# Mutations in an antibody Fv against an archaeal cofactor biosynthesis protein

The binder covers a patch of exposed beta strands, with neighboring loops and part of a helix, on a dinitrogenase iron-molybdenum cofactor biosynthesis domain-containing protein from Archaeoglobaceae. Every structure and binding outcome here is a computer prediction, not a measurement.

Target sequence: MKVAIPTDDGKTVSEHFGRARYFYIYGDGAVKLVENPHREHAGRMGHGRGHHGHHEVVELFKKEGVRKVLTFHVGEGMRRNLEDAGIEIEMVKERDIEKLVHGSS

Starting Fv: VH: QVQLVQSGAEVKKPGSSVKVSCKASGYSFSILSMEWVRQAPGQGLEWMGIILPIIGKTDYNQRFKGRVTITADESTSTAYMELSSLRSEDTAVYYCARAEDSSSNYLALWGQGTLVTVSS VL: DIVMTQTPLSLSVTPGQPASISCRSSQSLLSDNGNSYLHWYLQKPGQSPQLLIYEGSKRYSGVPDRFSGSGSGTDFTLKISRVEAEDVGVYYCMQTKHLPHTFGQGTKLEIK

Structure prediction before any mutation:
């Protein structure tokens, strides 16, 4: 099982899930940064096919084996898509990714 | 196009160290892990370790018992692998390799290899 | 560590005939989405390894369609429908599901 954290620099949690440049993905001792496919659509109006950009993120998480996200915030549409895909959402207050991954130090 | 260019062949004595460089060209792979693999003459491929350059996180094959140190310099897009306390069985071609993009989990890009010969 | 076992270790094939190489892992390489963290490489004489098949069955860009991969979980097969002279070299399977990443022993393919 792997966990994803939205980030712009690989070190700190992004303030907004959908506009983050990357996802920090960890599990089984492995760490990976992947580009957020929805980032290329930042600022798009959400009309038309509804959840199109959210679909790309969910498909990425399915491909990577992500079952849980740690985030400061997540929009209602993205929250619904993640939950519908069986991906747990944990809201966090800690900004330092290394502290989140390894617990308090 | 993206290329991984490694430093040249080296001849070393037992007990010394070697540091092999791997320069990525084309565009930045700071968010892409770089992996190191070696191959002794006539033998198979052996995974040595990995680094994620943007945060400096490493993991090593425990078979090397702490003799391997992998580093990266983002300003020059160069990864380094240092193997210490060299033995004759460390004679091998050393490769750097990485994924093609951030969504991939396989080694699509390989350096040309660096022969390290350890002999008395 | 995940142990990767290739069979056969050596293969001699008449040009134009098929070839098949097996790779077995000591643990399942299946991801939650059904992809396998199993990849196939060819190392031609004097060259770096080159990727042929990724995620069990997906052909890498530029790889001829006579190469195919199949299998899931722990048992994987690389097939060459018609072997050509340029296919000579050593074939490796590799798992990337767990650290350390590990390779099979290699299968040397020669032309008869």
């Amino acid at each position: 099982m792997k966990v994803a954290i939205p980030t712009d620099d690989g070190k700190t949690v992004s303030e907004h899930f959908g506009r983050a440049r990357y996802f920090y993905i960890y599990g089984d001792g492995a760490v990976k940064l992947v580009e957020n496919p929805h980032r290329e659509h930042a600022g798009r109006m959400g009309h038309g096919r509804g959840h199109h950009g959210h679909h790309e993120v969910v498909e990425l998480f399915k491909k990577e084996g992500v079952r849980k996200v740690l985030t400061f915030h997540v929009g209602e549409g993205m929250r619904r898509n993640l939950e519908d895909a069986g991906i747990e959402i944990e809201m966090v207050k800690e900004r330092d990714i290394e502290k989140l991954v390894h617990g308090s130090s | 196009q993206v290329q991984l260019v490694q430093s040249g062949a080296e001849v070393k004595k037992p007990g010394s160290s070697v540091k092999v460089s791997c320069k990525a060209s084309g565009y930045s792979f700071s968010i892409l892990s770089m992996e190191w693999v070696r191959q002794a003459p006539g033998q198979g491929l052996e995974w040595m370790g990995i680094i994620l350059p943007i945060i400096g996180k490493t993991d090593y094959n425990q078979r090397f018992k702490g003799r391997v140190t992998i580093t990266a310099d983002e300003s020059t897009s160069t990864a380094y692998m240092e193997l210490s306390s060299l033995r004759s069985e460390d004679t091998a071609v050393y490769y750097c390799a990485r994924a093609e993009d951030s969504s991939s989990n396989y080694l699509a890009l390989w350096g040309q290899g660096t022969l390290v010969t350890v002999s008395s | 560590d995940i142990v990767m076992t290739q069979t056969p270790l050596s293969l001699s094939v008449t040009p134009g005939q098929p070839a098949s190489i097996s790779c077995r892992s000591s643990q399942s390489l299946l991801s939650d989405n059904g992809n396998s963290y199993l990849h196939w490489y060819l190392q031609k004489p004097g060259q770096s390894p080159q990727l042929l098949i990724y995620e069990g069955s997906k052909r890498y860009s530029g790889v001829p369609d006579r190469f195919s991969g199949s299998g899931s979980g722990t048992d994987f097969t690389l097939k060459i429908s018609r072997v050509e002279a340029e296919d000579v070299g050593v074939y490796y399977c590799m798992q990337t599901k767990h650290l350390p990443h590990t390779f099979g022993q290699g299968t040397k393919l020669e032309i008869k």

Numbering runs sequentially along each chain, without an antibody scheme. Binder residues carry the prefix VH or VL, and all others belong to the target.

At the start, VH I31 rests on target Y22, L33 and E35, CDR-H2 covers G10, K11, V31 and L33, and CDR-H3 meets K32 and V34. The VL loops reach G29, K63 and R67. Each trial modifies the best design so far, called the reference, and is compared with it.

## Trial 1: VH S102Y

VH S102, in CDR-H3, lies against target V34 and becomes tyrosine. On the matter of this mutation, predicted binding suffers, and the reference stands. The model cannot place the variant reliably, so it is only an inference that the ring is too bulky beside the strand.

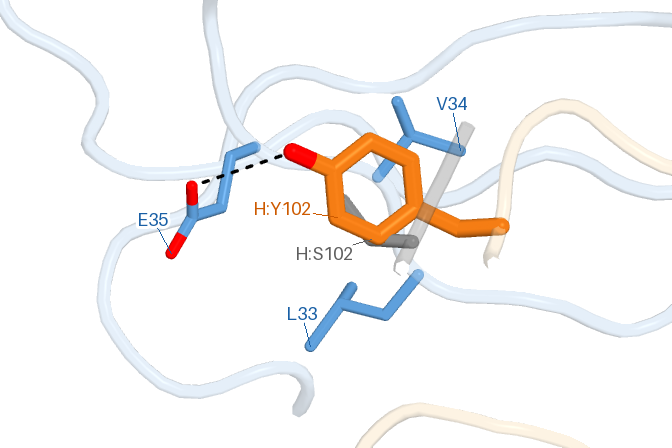
VH S102Y beside target L33, V34 and E35, with the old side chain gray, the new one orange and target residues blue. Dashes in these pictures mark polar contacts in a single prediction; the text counts only contacts that most of the models share.

## Trial 2: VH I54M and VL H101R

VH I54, in CDR-H2, touches target L33 and becomes methionine. VL H101, in CDR-L3, has no lasting contact and becomes arginine. According to the structural model, the pair increases binding to the target, and this becomes the reference.

VH M54 spans D9, Y22 and L33, while VL R101 hydrogen-bonds to the G29 backbone. VH I50 also gains contact with V31, and VH L52 with Y24. Both new side chains plausibly benefit from reach and flexibility, but their contributions cannot be separated.

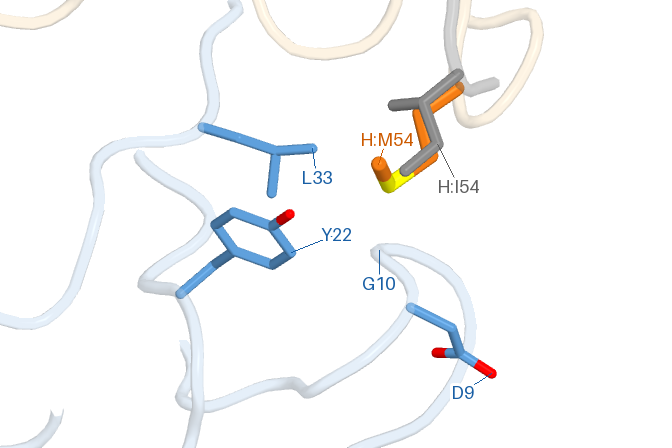
VH I54M with target D9, G10, Y22 and L33.

## Trial 3: VH N105R

VH N105, in CDR-H3, only grazes target K2 and K32 and becomes arginine. Looking at this mutation, the predicted binding verdict is strongly unfavorable, and it is dropped.

The arginine hydrogen-bonds to the D28 backbone and meets G29, but brings its positive charge close to K2. Repulsion probably outweighs the added contacts, although CDR-H2 contacts also shift around G10 and K11.

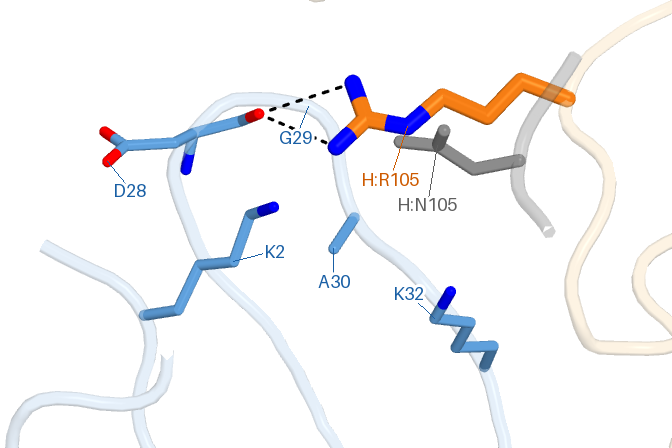
VH N105R with target K2, D28, G29 and K32.

## Trial 4: VH S33M and VL R101K

VH S33, in CDR-H1, hydrogen-bonds to the target backbone at V31, as VL R101 does at G29. They become methionine and lysine, respectively. Predicted binding suffers with this pair, and neither is kept.

Both hydrogen bonds disappear. The methionine merely brushes V31 and K32, and the lysine finds no steady partner. VH I31 picks up E35, but VH I50 and VH L52 lose V31, and the latter also loses Y24. Lost backbone anchoring is a likely cause, with either mutation possibly responsible.

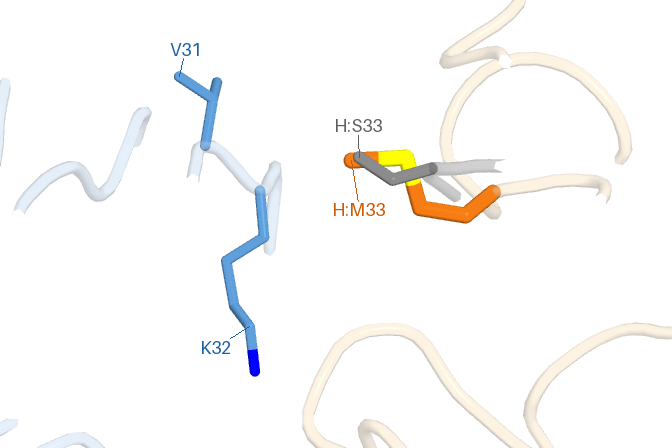
VH S33M with target V31 and K32.

## Trial 5: VH M54Y and VL R101S

Tyrosine replaces VH M54, which lies across target D9, Y22 and L33, and serine replaces VL R101, which bonds to the G29 backbone. According to the model, these mutations greatly decrease binding, and the reference stands.

No dependable pose emerges. Serine is probably too short to reach G29, and tyrosine may fit poorly, but this trial isolates neither effect.

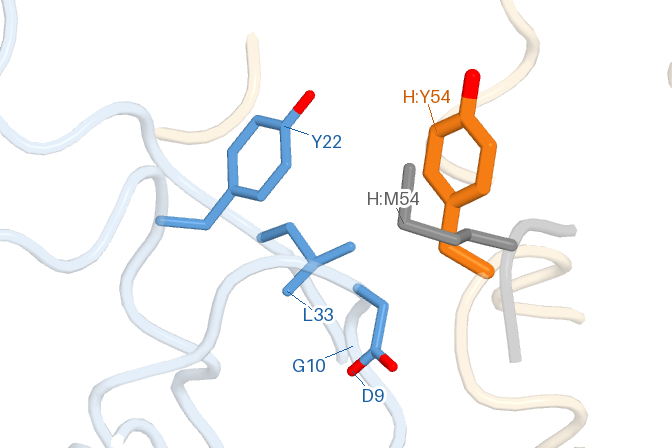
VH M54Y laid onto the reference pose, with target D9, G10, Y22 and L33.

## Trial 6: VL D32L

VL D32, in CDR-L1, forms a salt bridge with target R67 but sits near the like-charged D28. It becomes leucine. The predicted binding verdict is neutral, and aspartate stays.

Leucine still leans on R67, while at K11 a backbone hydrogen bond from VH M54 replaces contact by VH I55. Removing an attraction and a repulsion together may roughly balance out.

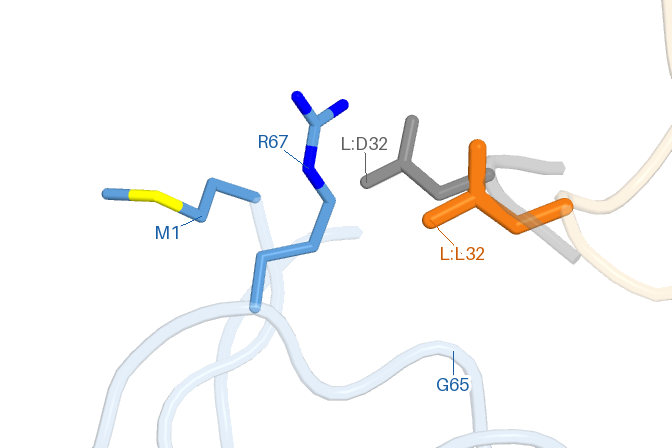
VL D32L with target M1, G65 and R67.

## Trial 7: VH M54Y

VH M54, against target D9, Y22 and L33, now becomes tyrosine with no accompanying mutation. On this change, predicted binding suffers badly, and methionine stays.

Tyrosine touches the same residues, so the contacts do not explain the loss. A rigid ring may follow this surface less well than a flexible chain. The mutation is costly even with VL R101 intact.

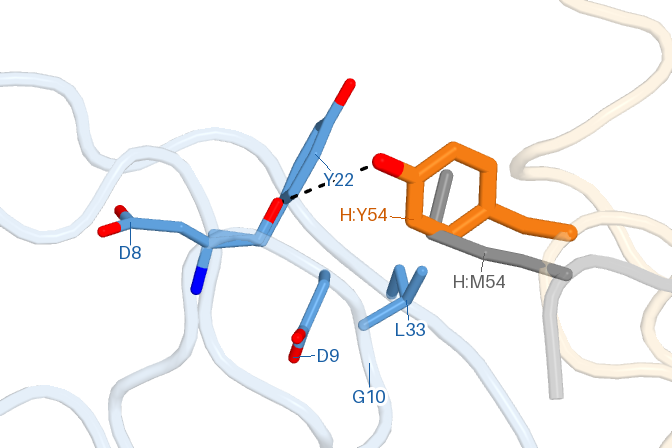
VH M54Y with target D8, D9, G10, Y22 and L33.

## Trial 8: VH S103R

VH S103, in CDR-H3, makes only glancing contact with target K32 and E64 and becomes arginine. According to the structural model, this increases binding, and the variant becomes the reference.

Arginine lies against V34 on the strand and L60 on the helix, while VH I55 trades K11 for L33. No salt bridge appears, so the gain may come from the long side chain covering nonpolar surface.

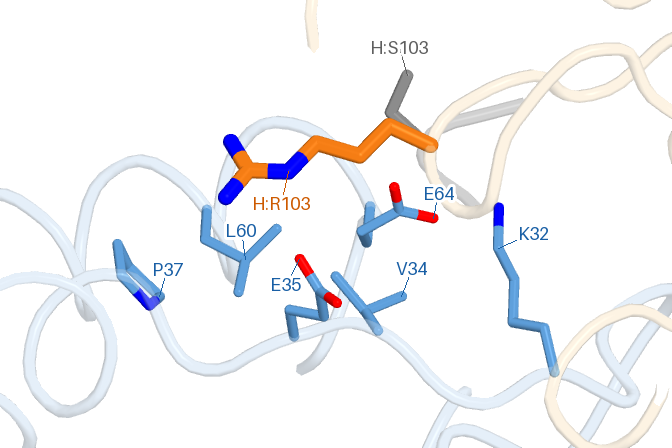
VH S103R with target K32, V34, L60 and E64.

## Trial 9: VH S33V

Valine replaces VH S33, the hydrogen-bond partner of the target V31 backbone. Looking at this mutation, the computed binding verdict is unfavorable, and serine stays.

Valine has no hydroxyl and scarcely meets V31. VH I50 also loses V31, VH R103 loses V34, and VH S102 loses its backbone hydrogen bond to K32. Consistent with the methionine in trial 4, this suggests that serine's bond helps seat the surrounding loops.

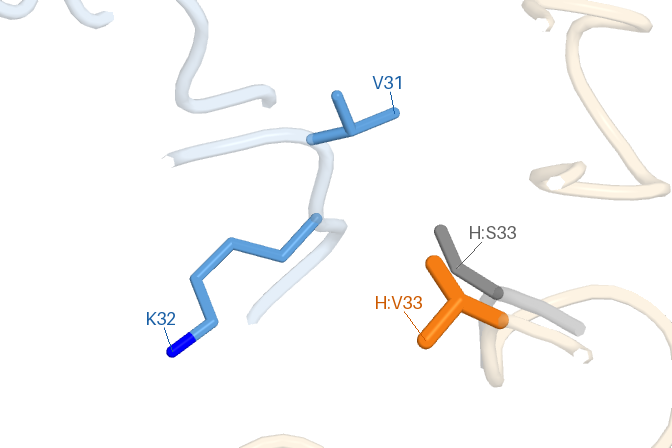
VH S33V with target V31 and K32.

## Trial 10: VH K57I

VH K57, in CDR-H2, rests on target V31 and becomes isoleucine. Predicted binding is essentially unaffected, and lysine stays. Isoleucine contacts Y24 instead, apparently exchanging one nonpolar contact for another of similar value.

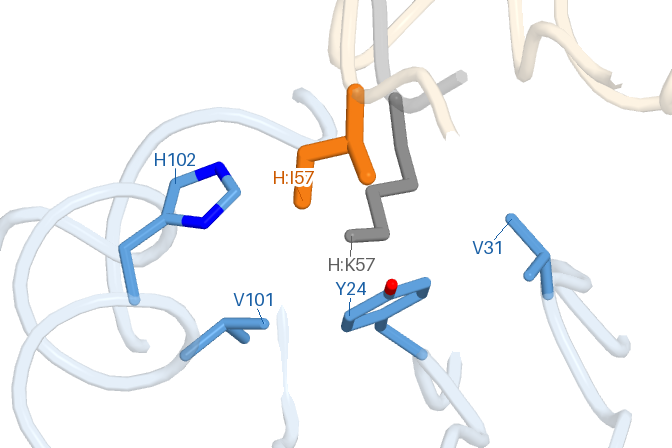
VH K57I with target Y24, V31, V101 and H102.

## Trial 11: VH I55A

VH I55, in CDR-H2, touches target G10, Y24 and L33 and becomes alanine. In the structural model, this increases binding to the target, giving a new reference.

Alanine keeps only G10. Elsewhere, VH I31 gains a backbone-to-backbone hydrogen bond with L33, and VL Y37 switches its hydrogen bond from K2 to D28. On the other hand, VH K57 loses V31, VH R103 loses V34, and VL D32 sits near the negative D28. The smaller side chain may let the Fv settle differently along the strand, with benefits away from the mutation itself.

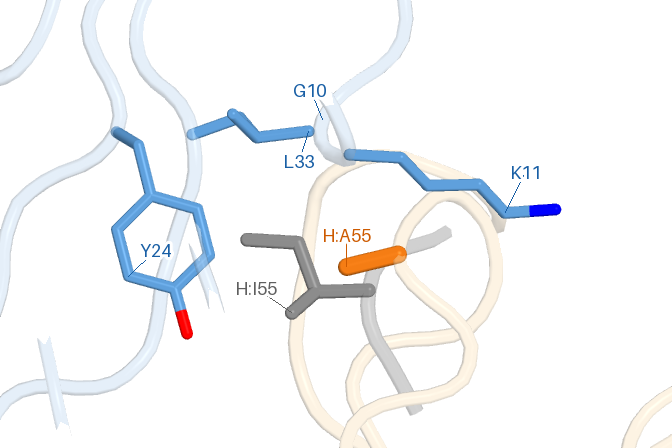
VH I55A with target G10, K11, Y24 and L33.

## Trial 12: VH R103T

VH R103, now resting only on target L60, becomes threonine. Here the predicted binding verdict is neutral, and arginine stays.

Threonine just skims K32, K63 and E64. Arginine's earlier advantage may have faded when it lost V34, suggesting that a mutation's value depends on the design around it.

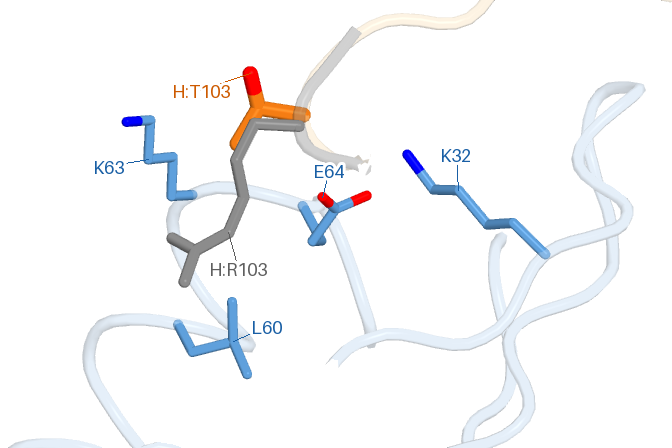
VH R103T with target K32, L60, K63 and E64.

## Trial 13: VH D101S

VH D101, in CDR-H3, has no persistent target contact and becomes serine. On the matter of this mutation, modelled binding is about the same, and the reference stands.

Serine also stays clear of the target, which probably explains the tolerance. VL Y37 loses its hydrogen bond to D28 without evident cost.

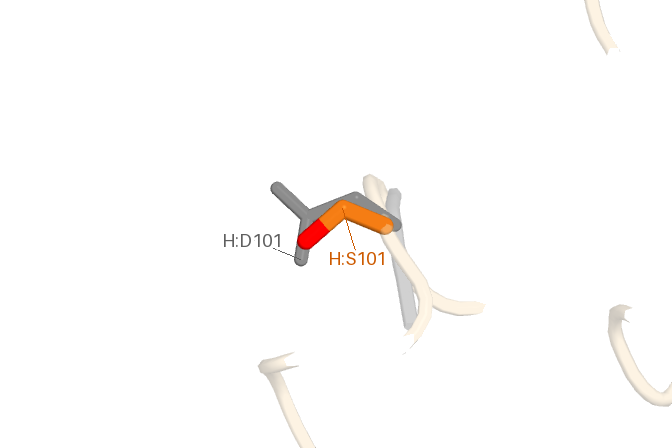
VH D101S, with no target residue close enough to be drawn.

## Trial 14: VH I31W and VH M54Y

VH I31, in CDR-H1, contacts target Y22 and L33 and pairs with the L33 backbone. VH M54 shares those residues and reaches D9. They become tryptophan and tyrosine, respectively. According to the model, the pair sharply decreases binding and is dropped.

The pose is too uncertain to read. Large rings may crowd the shared patch, but VH M54Y is already damaging alone in trial 7, so tryptophan's own effect is unknown.

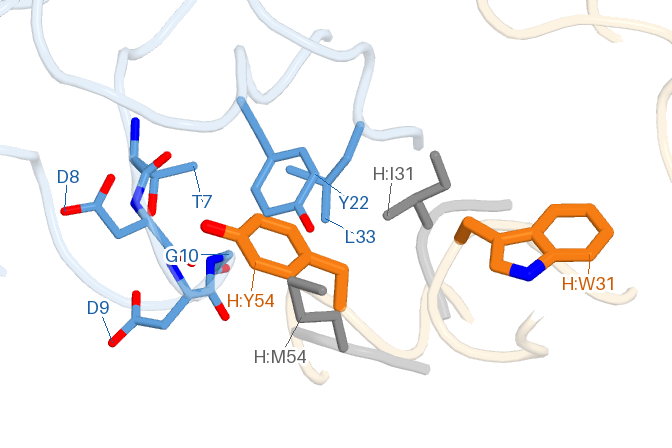
VH I31W and VH M54Y laid onto the reference pose, with target D9, G10, Y22 and L33.

## Trial 15: VH R103T and VL D32N

Threonine replaces VH R103, which touches target L60, and asparagine replaces VL D32, now against M1 and near D28. Looking at the pair, the predicted binding verdict is neutral, and neither is kept.

Threonine again grazes K32, K63 and E64. Asparagine sheds the like charge and trades M1 for G65, hydrogen-bonding to its backbone. Since threonine alone is neutral, this exchange seems to add little.

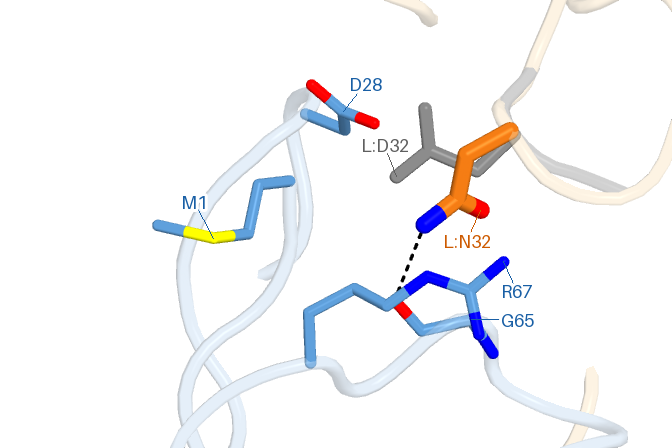
VL D32N with target M1, D28, G65 and R67.

## Trial 16: VH S102N and VL D32N

VH S102 touches target V34 and makes a backbone hydrogen bond to K32, while VL D32 lies by M1 and D28. Both become asparagine. Computed binding is largely unaffected, and the reference stands.

VH N102 keeps serine's contacts and adds hydrogen bonds to E35 and the L33 backbone. VL N32 bonds to the G65 backbone and touches G65 and R67. The new polar bonds may only repay the cost of displacing water.

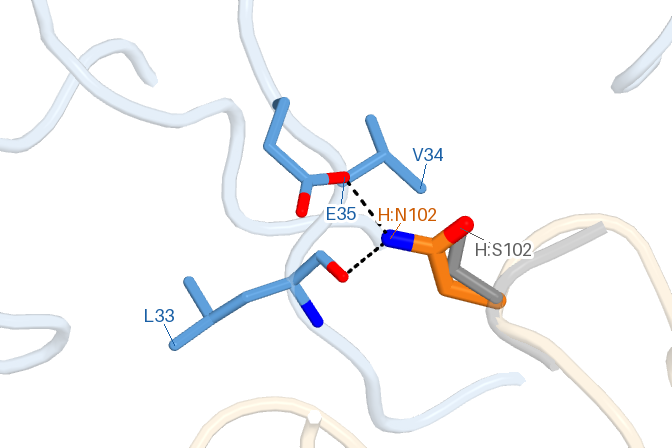
VH S102N with target L33, V34 and E35.

## Trial 17: VH M54D and VH R103D

Aspartate replaces both VH M54, against target D9, Y22 and L33, and VH R103, against L60. According to the structural model, this greatly decreases binding, and neither is kept.

The variant has no trustworthy pose. Short, charged side chains would give up nonpolar contact and could be repelled by D9 and E64, but the share of each mutation is unresolved.

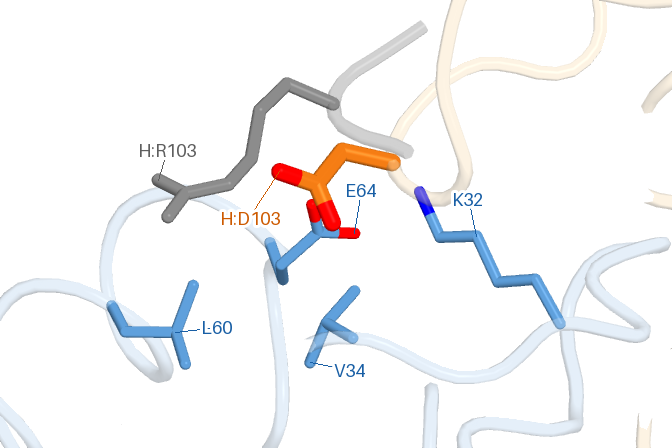
VH R103D laid onto the reference pose, with target K32, V34, L60 and E64.

## The resulting design and what the target wants

The best design is the reference from trial 11, carrying VH I54M, VH I55A, VH S103R and VL H101R. Its predicted binding is far better than the starting design's, and its interface is modelled with confidence.

Final Fv: VH: QVQLVQSGAEVKKPGSSVKVSCKASGYSFSILSMEWVRQAPGQGLEWMGIILPMAGKTDYNQRFKGRVTITADESTSTAYMELSSLRSEDTAVYYCARAEDSRSNYLALWGQGTLVTVSS VL: DIVMTQTPLSLSVTPGQPASISCRSSQSLLSDNGNSYLHWYLQKPGQSPQLLIYEGSKRYSGVPDRFSGSGSGTDFTLKISRVEAEDVGVYYCMQTKHLPRTFGQGTKLEIK

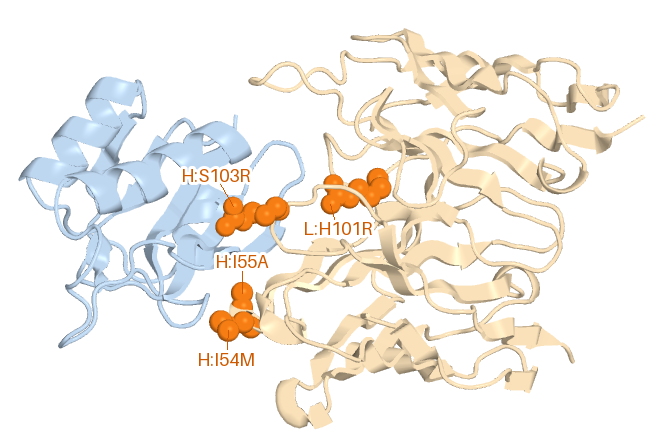
The final complex, with the target pale blue, the binder pale orange and side chains that differ from the start as orange spheres.

The predictions favor a binder that hydrogen-bonds to the target backbone from G29 to L33. VH S33 supplies a small hydroxyl side chain at V31, and VL R101 a long donor at G29. Backbone bonds from VL K97, VH S102 and VH I31 support them.

Around these bonds, the favored side chains are aliphatic or flexible and nonpolar. VH I31, VH I50, VH L52 and VH M54 together cover Y22, Y24, V31 and L33, while a small alanine suits VH 55 beside G10. VH M54 and VL R101 are best kept together, since their gain appears as a pair. VH 102 suits a compact polar residue. Arginine helps at VH 103, although threonine does about as well in the final background, and VH 57, VH 101 and VL 32 tolerate the substitutions tried.

The predictions argue against tyrosine at VH 54 or VH 102, nonpolar replacements for VH S33, arginine at VH 105 near target K2, and paired aspartates at VH 54 and VH 103.